Target, the bacterial histidine biosynthesis bifunctional protein HisIE (possibly one domain of it): MQKIEGFPDFEKRSGLLVAIIQDVATKEVLMHGSMNRAALWLTLHTKTVWLWSTSRQEMWHKGATSDSVMEVVWIKHDCDGDAILVGVKVAGTGHACHKNRVSCFDNVVECDKVPDRLIFDDIDFTPKGGASHV

Starting design, a 73-residue minibinder: SSEEEKEKYRKELGELAQKLIEIKEKGNFDEKQRKQLDIIIKLYEIAKEDFDVDEQFYKEIKNLAEQVKRKIQ

Backbone model:
């Protein structure tokens, strides 16, 4: 694949791009993943999201088994060409998360709460009650 | 890379894909193995349409094919 404006640069991240998936209508960040060259090729040619699973060491087609295939509307790359923002429309049920949530980023870390004494085995990063504290 | 190098890699990728099709037809595979083989074959099918195939793309597809072969053995 030929580079255009420094994109794609697979060398900086050991043969992978960072992919951030965003809903084009809501602008919600839905998830992130990795793409090898094959995943990027398939994403561009099928206009659906293909990823590389670093944990499973295999390619996968996001949403294919859950009727939540993501239609790619546009791709934007970062300044270094090693990360992309992928604008999608989510088909079917509209879920992006394997836990049947709209976004994988529903889990809040409450940054303004720090224990009086910091001990590694006492650190609790659990968000409070799921209510928004933004 | 030159057009001659691109044609070389397309040819080598096609030979690899043909071997994988034969292995798939002869073998009993679980669903995960079949999916990975189908992905590699699909990439070959796309590349046949004069897609820009360079050495790095060929090496990546070859490595994916070798991974699937090792899991079968």
């Amino acid at each position: 694949m030929q580079k255009i404006e420094g994109f794609p640069d697979f060398e900086k991240r050991s043969g992978l791009l960072v992919a951030i998936i965003q809903d084009v209508a809501t602008k919600e960040v839905l998830m992130h993943g990795s793409m090898n060259r094959a995943a990027l090729w398939l994403t561009l040619h099928t206009k659906t999201v293909w990823l590389w699973s670093t944990s499973r060491q295999e390619m996968w087609h996001k949403g294919a088994t859950s009727d939540s295939v993501m239609e790619v509307v546009w791709i934007k790359h970062d300044c270094d060409g090693d990360a992309i923002l992928v604008g999608v429309k989510v088909a079917g049920t509209g879920h992006a998360c394997h836990k049947n949530r709209v976004s994988c980023f529903d889990n809040v870390v409450e940054c303004d709460k720090v224990p009086d004494r910091l001990i590694f085995d006492d650190i609790d990063f659990t968000p409070k009650g799921g209510a928004s504290h933004v | 890379s030159s057009e001659e190098e691109k044609e070389k890699y397309r040819k080598e990728l096609g030979e690899l894909a043909q071997k994988l099709i034969e292995i798939k037809e002869k073998g009993n595979f679980d669903e995960k193995q079949r999916k990975q083989l189908d992905i590699i074959i699909k990439l070959y099918e796309i590349a046949k349409e004069d897609f820009d195939v360079d050495e790095q793309f060929y090496k990546e597809i070859k490595n994916l094919a070798e991974q699937v072969k090792r899991k079968i053995q």

The site on the target combines a helical face (R37, A38, W41, L42, H45, T46), strand residues (W50, W52, Q57, E58, M59, H61) and loop residues (M1, Q2, N36, A64, T65, D67). All structures and outcomes here are computed, and none comes from a binding measurement. Each variant is compared with the parent sequence, the best design up to that point. The first parent is the starting design, which cannot be placed reliably on the target.

K32->R + D54->I gives a poorer predicted binder. The changes keep a positive charge in the binder's helix 2 and replace a loop acid with a hydrophobic side chain. Neither parent nor variant docks convincingly, so contacts cannot explain the loss.

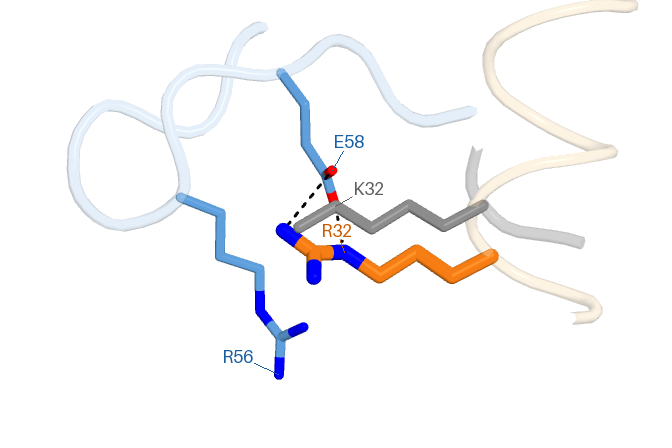
Binder change K32->R near target R56 and E58, with the old side chain gray, the new one orange and target residues blue. Here and below, any dashes link polar atoms that lie close in one sampled model; the text goes by what most predictions agree on, which may be fewer bonds.

With D52->K, predicted affinity decreases. This reverses a charge in the loop between the binder's helices 2 and 3. The binding mode remains uncertain, so any preference for an acid here is tentative.

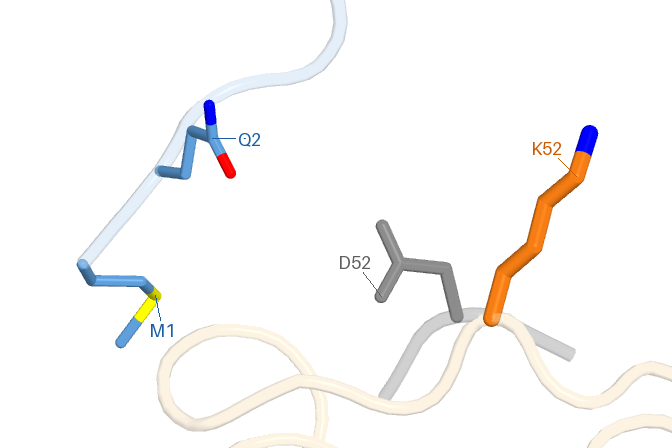
Binder change D52->K with target M1 and Q2.

E7->R + K19->Q brings a predicted gain and is carried forward. Both positions lie in the binder's helix 1, and neither new side chain keeps in contact with the target. The effect may be indirect, through charge distribution or helix stability, and cannot be assigned to either change.

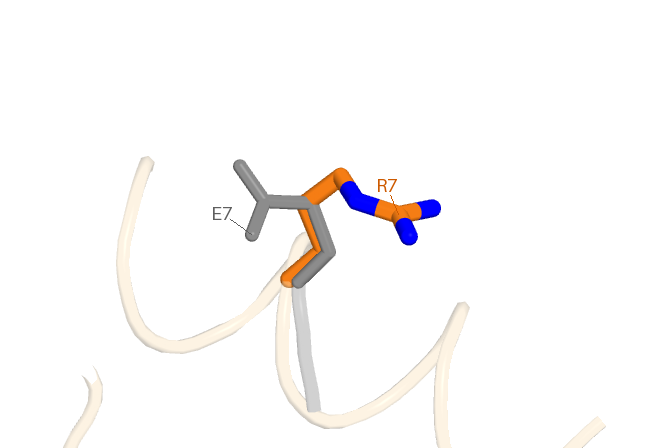
Binder change E7->R, with no target residue near enough to show.

With I61->M, predicted affinity increases, and the variant becomes the parent sequence. In the binder's helix 3, isoleucine only grazes target A38, whereas methionine packs against it. The longer, unbranched side chain probably reaches this small residue more easily.

The binder also shifts. Its L43 now rests on target T46, its D50 hydrogen bonds to target W41, and its D52 forms a salt bridge with target R37. In exchange, binder K32, Q36 and I39 give up contacts with target E58, M59 and W50, respectively.

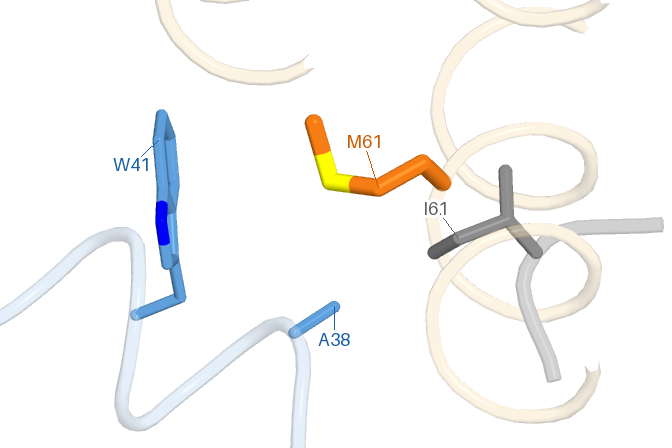
Binder change I61->M with target A38 and W41.

D52->E + Q67->L causes a large predicted loss. In the parent, binder D52 hydrogen bonds to the backbone of target M1 and Q2 and pairs with R37. Binder Q67, in helix 3, lies against target E58 and M59 and hydrogen bonds to the M59 backbone. Leucine cannot make that side-chain bond, and glutamate may overshoot its partners. The variant has no dependable placement.

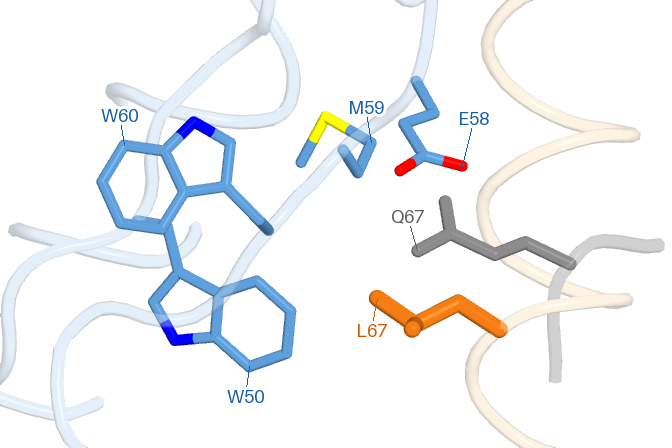
Binder change Q67->L with target W50, E58, M59 and W60.

I46->E + D52->G is expected to hurt. Glutamate at binder position 46, in helix 2, still lies on target W41 but puts a charge beside the aromatic ring. Glycine loses the aspartate's polar contacts and only brushes target M1, while binder L64 leaves target L42. Either change could be responsible.

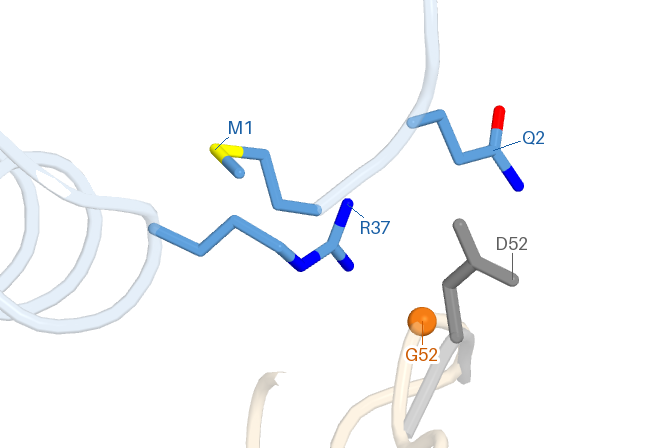
Binder change D52->G with target M1, Q2 and R37.

F57->K + E60->N is a much poorer predicted binder. In the parent's helix 3, F57 covers target R37, A38 and W41, while E60 lies against target N36 and hydrogen bonds to the backbone of R37 and A38. A carboxylate suits such exposed amides at the start of a helix. Losing the ring, shortening and neutralizing the acid, or both may explain why the variant no longer docks reliably.

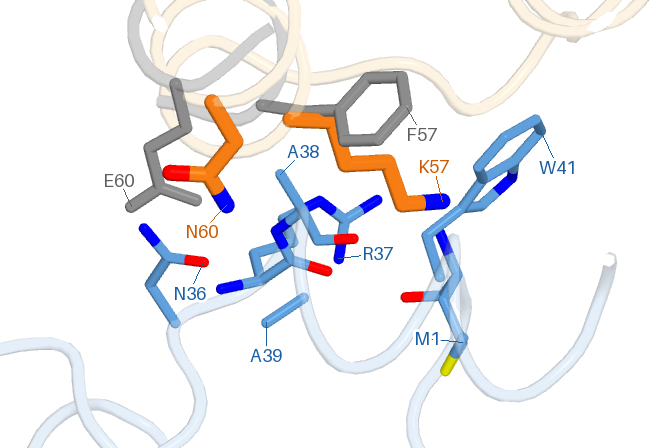
Binder changes F57->K + E60->N, laid onto the parent's pose, with target N36, R37, A38 and W41.

With D54->Q + N63->F, predicted affinity decreases sharply. The parent's loop residue D54 forms a salt bridge with target R37, and its helix 3 residue N63 lies against target W52. Glutamine removes the charge, and phenylalanine may be too bulky or nonpolar beside the tryptophan. The variant's position is too uncertain to test either idea.

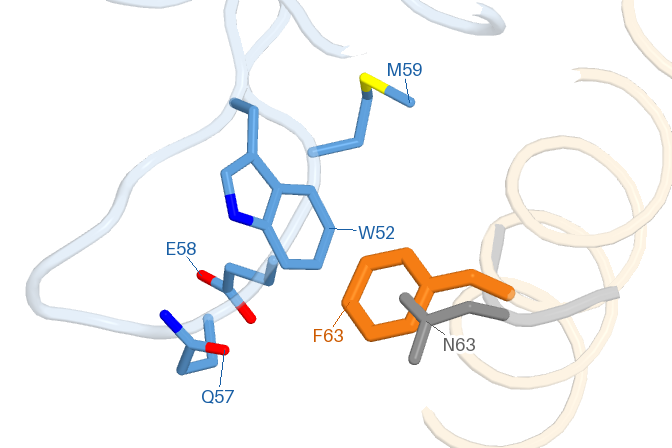
Binder change N63->F, laid onto the parent's pose, with target W52, Q57, E58 and M59.

D52->T + Q67->N produces a large predicted loss and no trustworthy binding mode. Threonine cannot form a salt bridge with target R37. Asparagine keeps glutamine's amide but is shorter and may not reach the target M59 backbone. Both changes at binder Q67 so far accompany a change at D52, so their own cost is unknown.

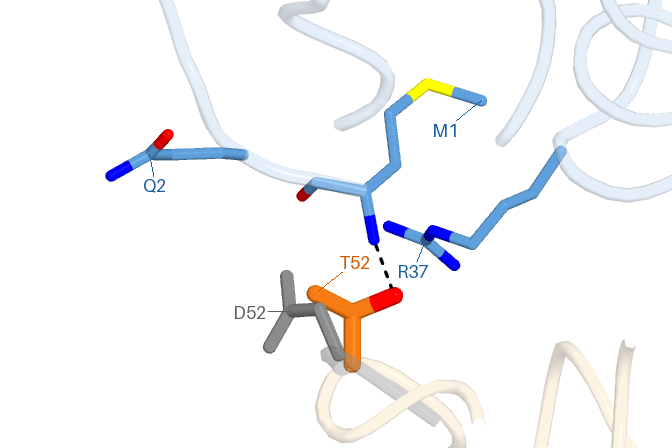
Binder change D52->T with target M1, Q2 and R37.

D52->R + L64->Y lowers predicted affinity. Arginine trades the aspartate's polar contacts for packing against target I4 and W41. In the binder's helix 3, tyrosine keeps leucine's contact with target M59 but swaps L42 for W52. The binder shifts, gaining contacts on the target's strands while its L43 and A47 leave target W41. Strand contacts apparently do not make up for what is lost around the helix and N-terminus.

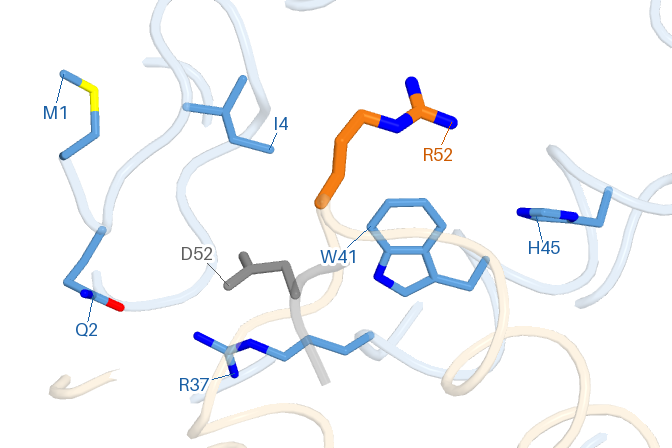
Binder change D52->R with target M1, Q2, I4, R37, W41 and H45.

A47->V + D50->E is expected to hurt substantially. Valine in the binder's helix 2 packs against target W41, as alanine does, but is bulkier and less suited to a helix. In the loop, glutamate bonds to the target M1 backbone in place of aspartate's hydrogen bond to W41, and binder D52 parts from target R37. Small side chains may fit this tryptophan better, although the changes are not separated.

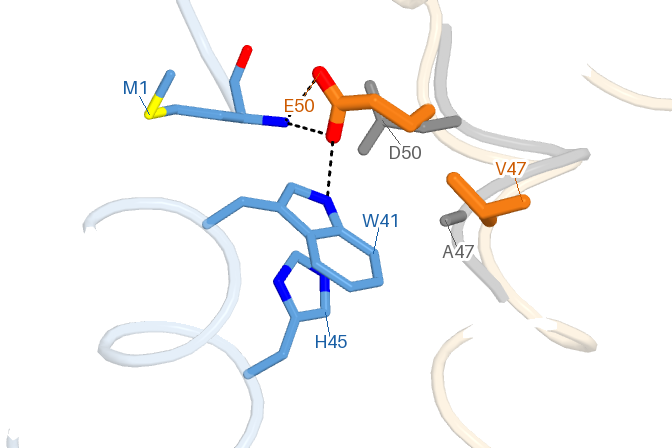
Binder changes A47->V + D50->E with target M1, W41 and H45.

L43->M + E60->P leaves predicted affinity about level, and the parent sequence stays. Leucine in the binder's helix 2 touches target W41 and T46, and methionine extends this to L42 and H45. Proline still sits against target N36 but cannot make glutamate's bonds to the R37 and A38 backbone. Broader packing may offset the lost hydrogen bonds.

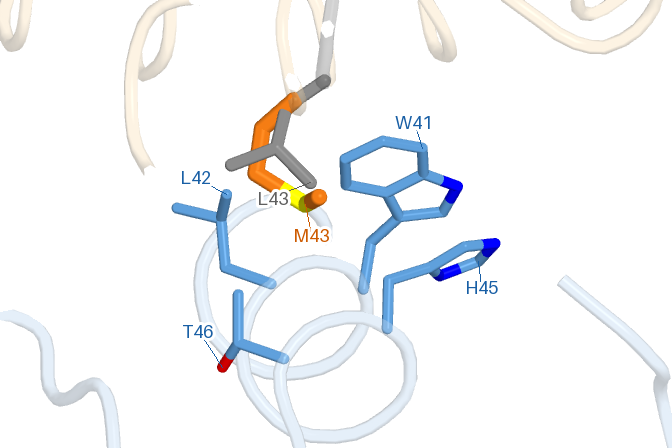
Binder change L43->M with target W41, L42, H45 and T46.

E60->T + L64->N is a far poorer predicted binder, with no reliable placement. Threonine is probably too short for the backbone bonds that binder E60 makes to target R37 and A38. Asparagine puts a polar group where leucine packs against hydrophobic target L42 and M59. Both new residues also favor helices less.

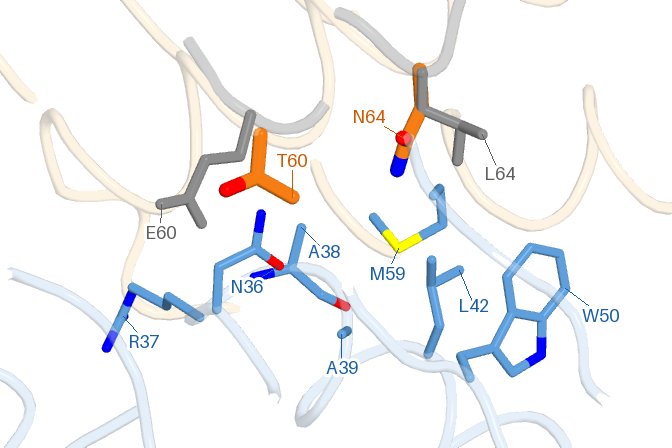
Binder changes E60->T + L64->N, laid onto the parent's pose, with target R37, A38, L42 and M59.

With I40->V + E60->Q, predicted affinity decreases. Binder position 40, in helix 2, has no persistent target contact before or after, and glutamine retains glutamate's contacts with target N36, R37 and A38. The contacts therefore do not explain the result. A neutral amide may bond less strongly, or valine may support the binder's fold less well.

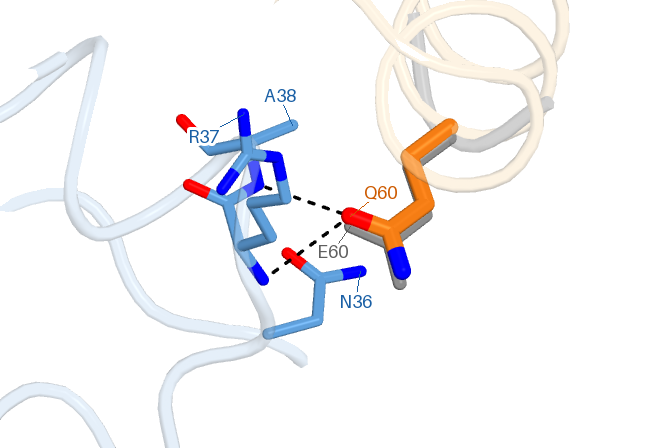
Binder change E60->Q with target N36, R37 and A38.

L43->M + F51->Y is a better predicted binder and becomes the parent sequence. Methionine again spreads across target W41, L42, H45 and T46, this time with binder E60 intact. Tyrosine in the binder's loop gives up phenylalanine's contact with target Q2. Binder M61 replaces L64 against target L42, and binder K32 pairs with target D67.

Binder D52 and D54 both lose their salt bridges to target R37, so these appear dispensable in this setting. The methionine's wider packing is a plausible source of the gain, but neither change is tested alone.

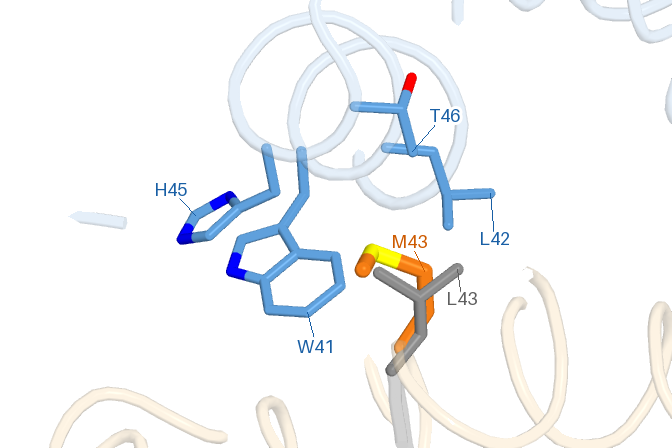
Binder change L43->M with target W41, L42, H45 and T46.

Q56->Y + Q67->R leads to a large predicted loss. In the parent's helix 3, Q56 lies against target R37, and Q67 contacts target E58 and M59. The variant binds in a different orientation, with neither new side chain holding a contact. Arginine gains no salt bridge to target E58, and the larger residues may not fit the original arrangement.

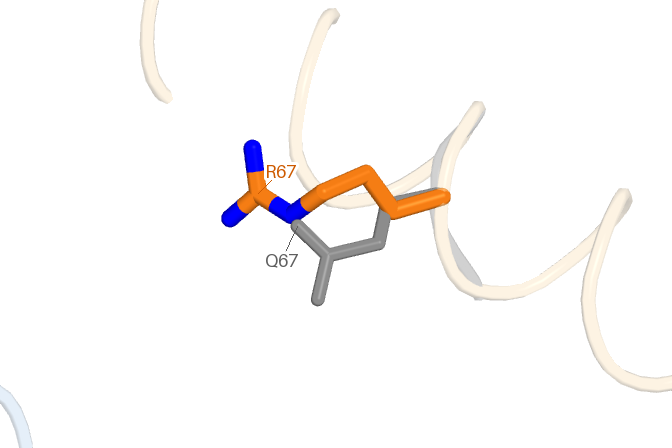
Binder change Q67->R, with the old binder laid onto the new pose and no target residue near enough to show.

I39->L + N63->H is expected to help and is kept. In the binder's helix 2, leucine packs against target T46, which isoleucine only skims. Histidine turns asparagine's now marginal contact with target W52 into packing and hydrogen bonds to the target Q57 backbone. Its ring offers both a flat face and polar nitrogens, which phenylalanine does not. Binder K32 loses its salt bridge to target D67, and the two changes cannot be credited separately.

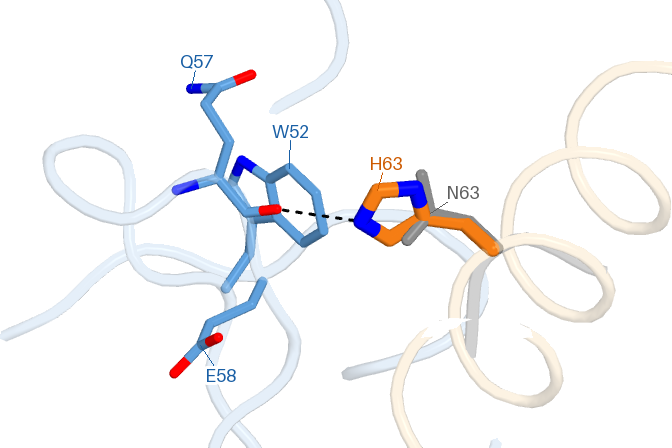
Binder change N63->H with target W52, Q57 and E58.

The best design carries E7->R + K19->Q + I39->L + L43->M + F51->Y + I61->M + N63->H. It is a far better predicted binder than the start, with a confidently modelled interface.

Final sequence: SSEEEKRKYRKELGELAQQLIEIKEKGNFDEKQRKQLDLIIKMYEIAKEDYDVDEQFYKEMKHLAEQVKRKIQ

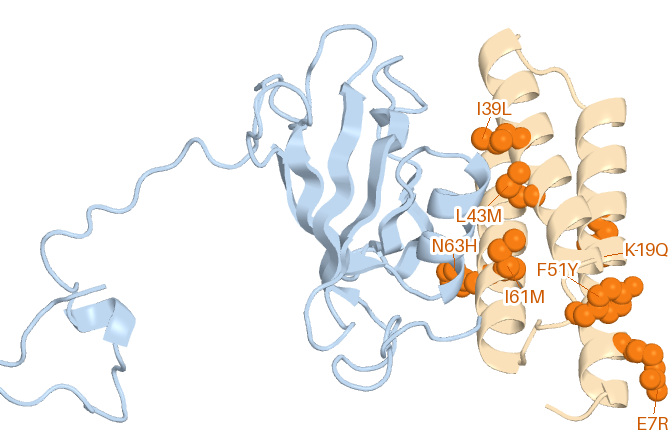
The final complex, with the target pale blue, the binder pale orange and side chains that differ from the start as orange spheres.

The predictions favor hydrophobic cover of the target's helical face by binder helices 2 and 3. Binder I46, A47 and F57 surround target W41, with a short acid, D50, hydrogen bonding to it. Flexible methionines suit binder position 43, across target W41, L42, H45 and T46, and position 61, against A38 and L42. Binder L39 covers target T46, while binder I40 and L64 meet target W50, with L64 also on M59. Of the retained changes, only I61->M is tested alone.

Around this core, the predictions favor polar side chains that reach the target's backbone: binder E60 to R37 and A38, H63 to Q57, Q67 to M59, and K32 to T65. Binder Q36 also bonds to target H61, and binder K71 pairs with target E58.

Lysine at binder position 52 is disfavored, as is every variant replacing that aspartate, even though it holds no steady contact in the final model. On the evidence of paired changes, the predictions also argue against charge at binder positions 46 and 57, enlarging A47 and D50, placing a polar or bulky residue at 64, and replacing E60 or Q67.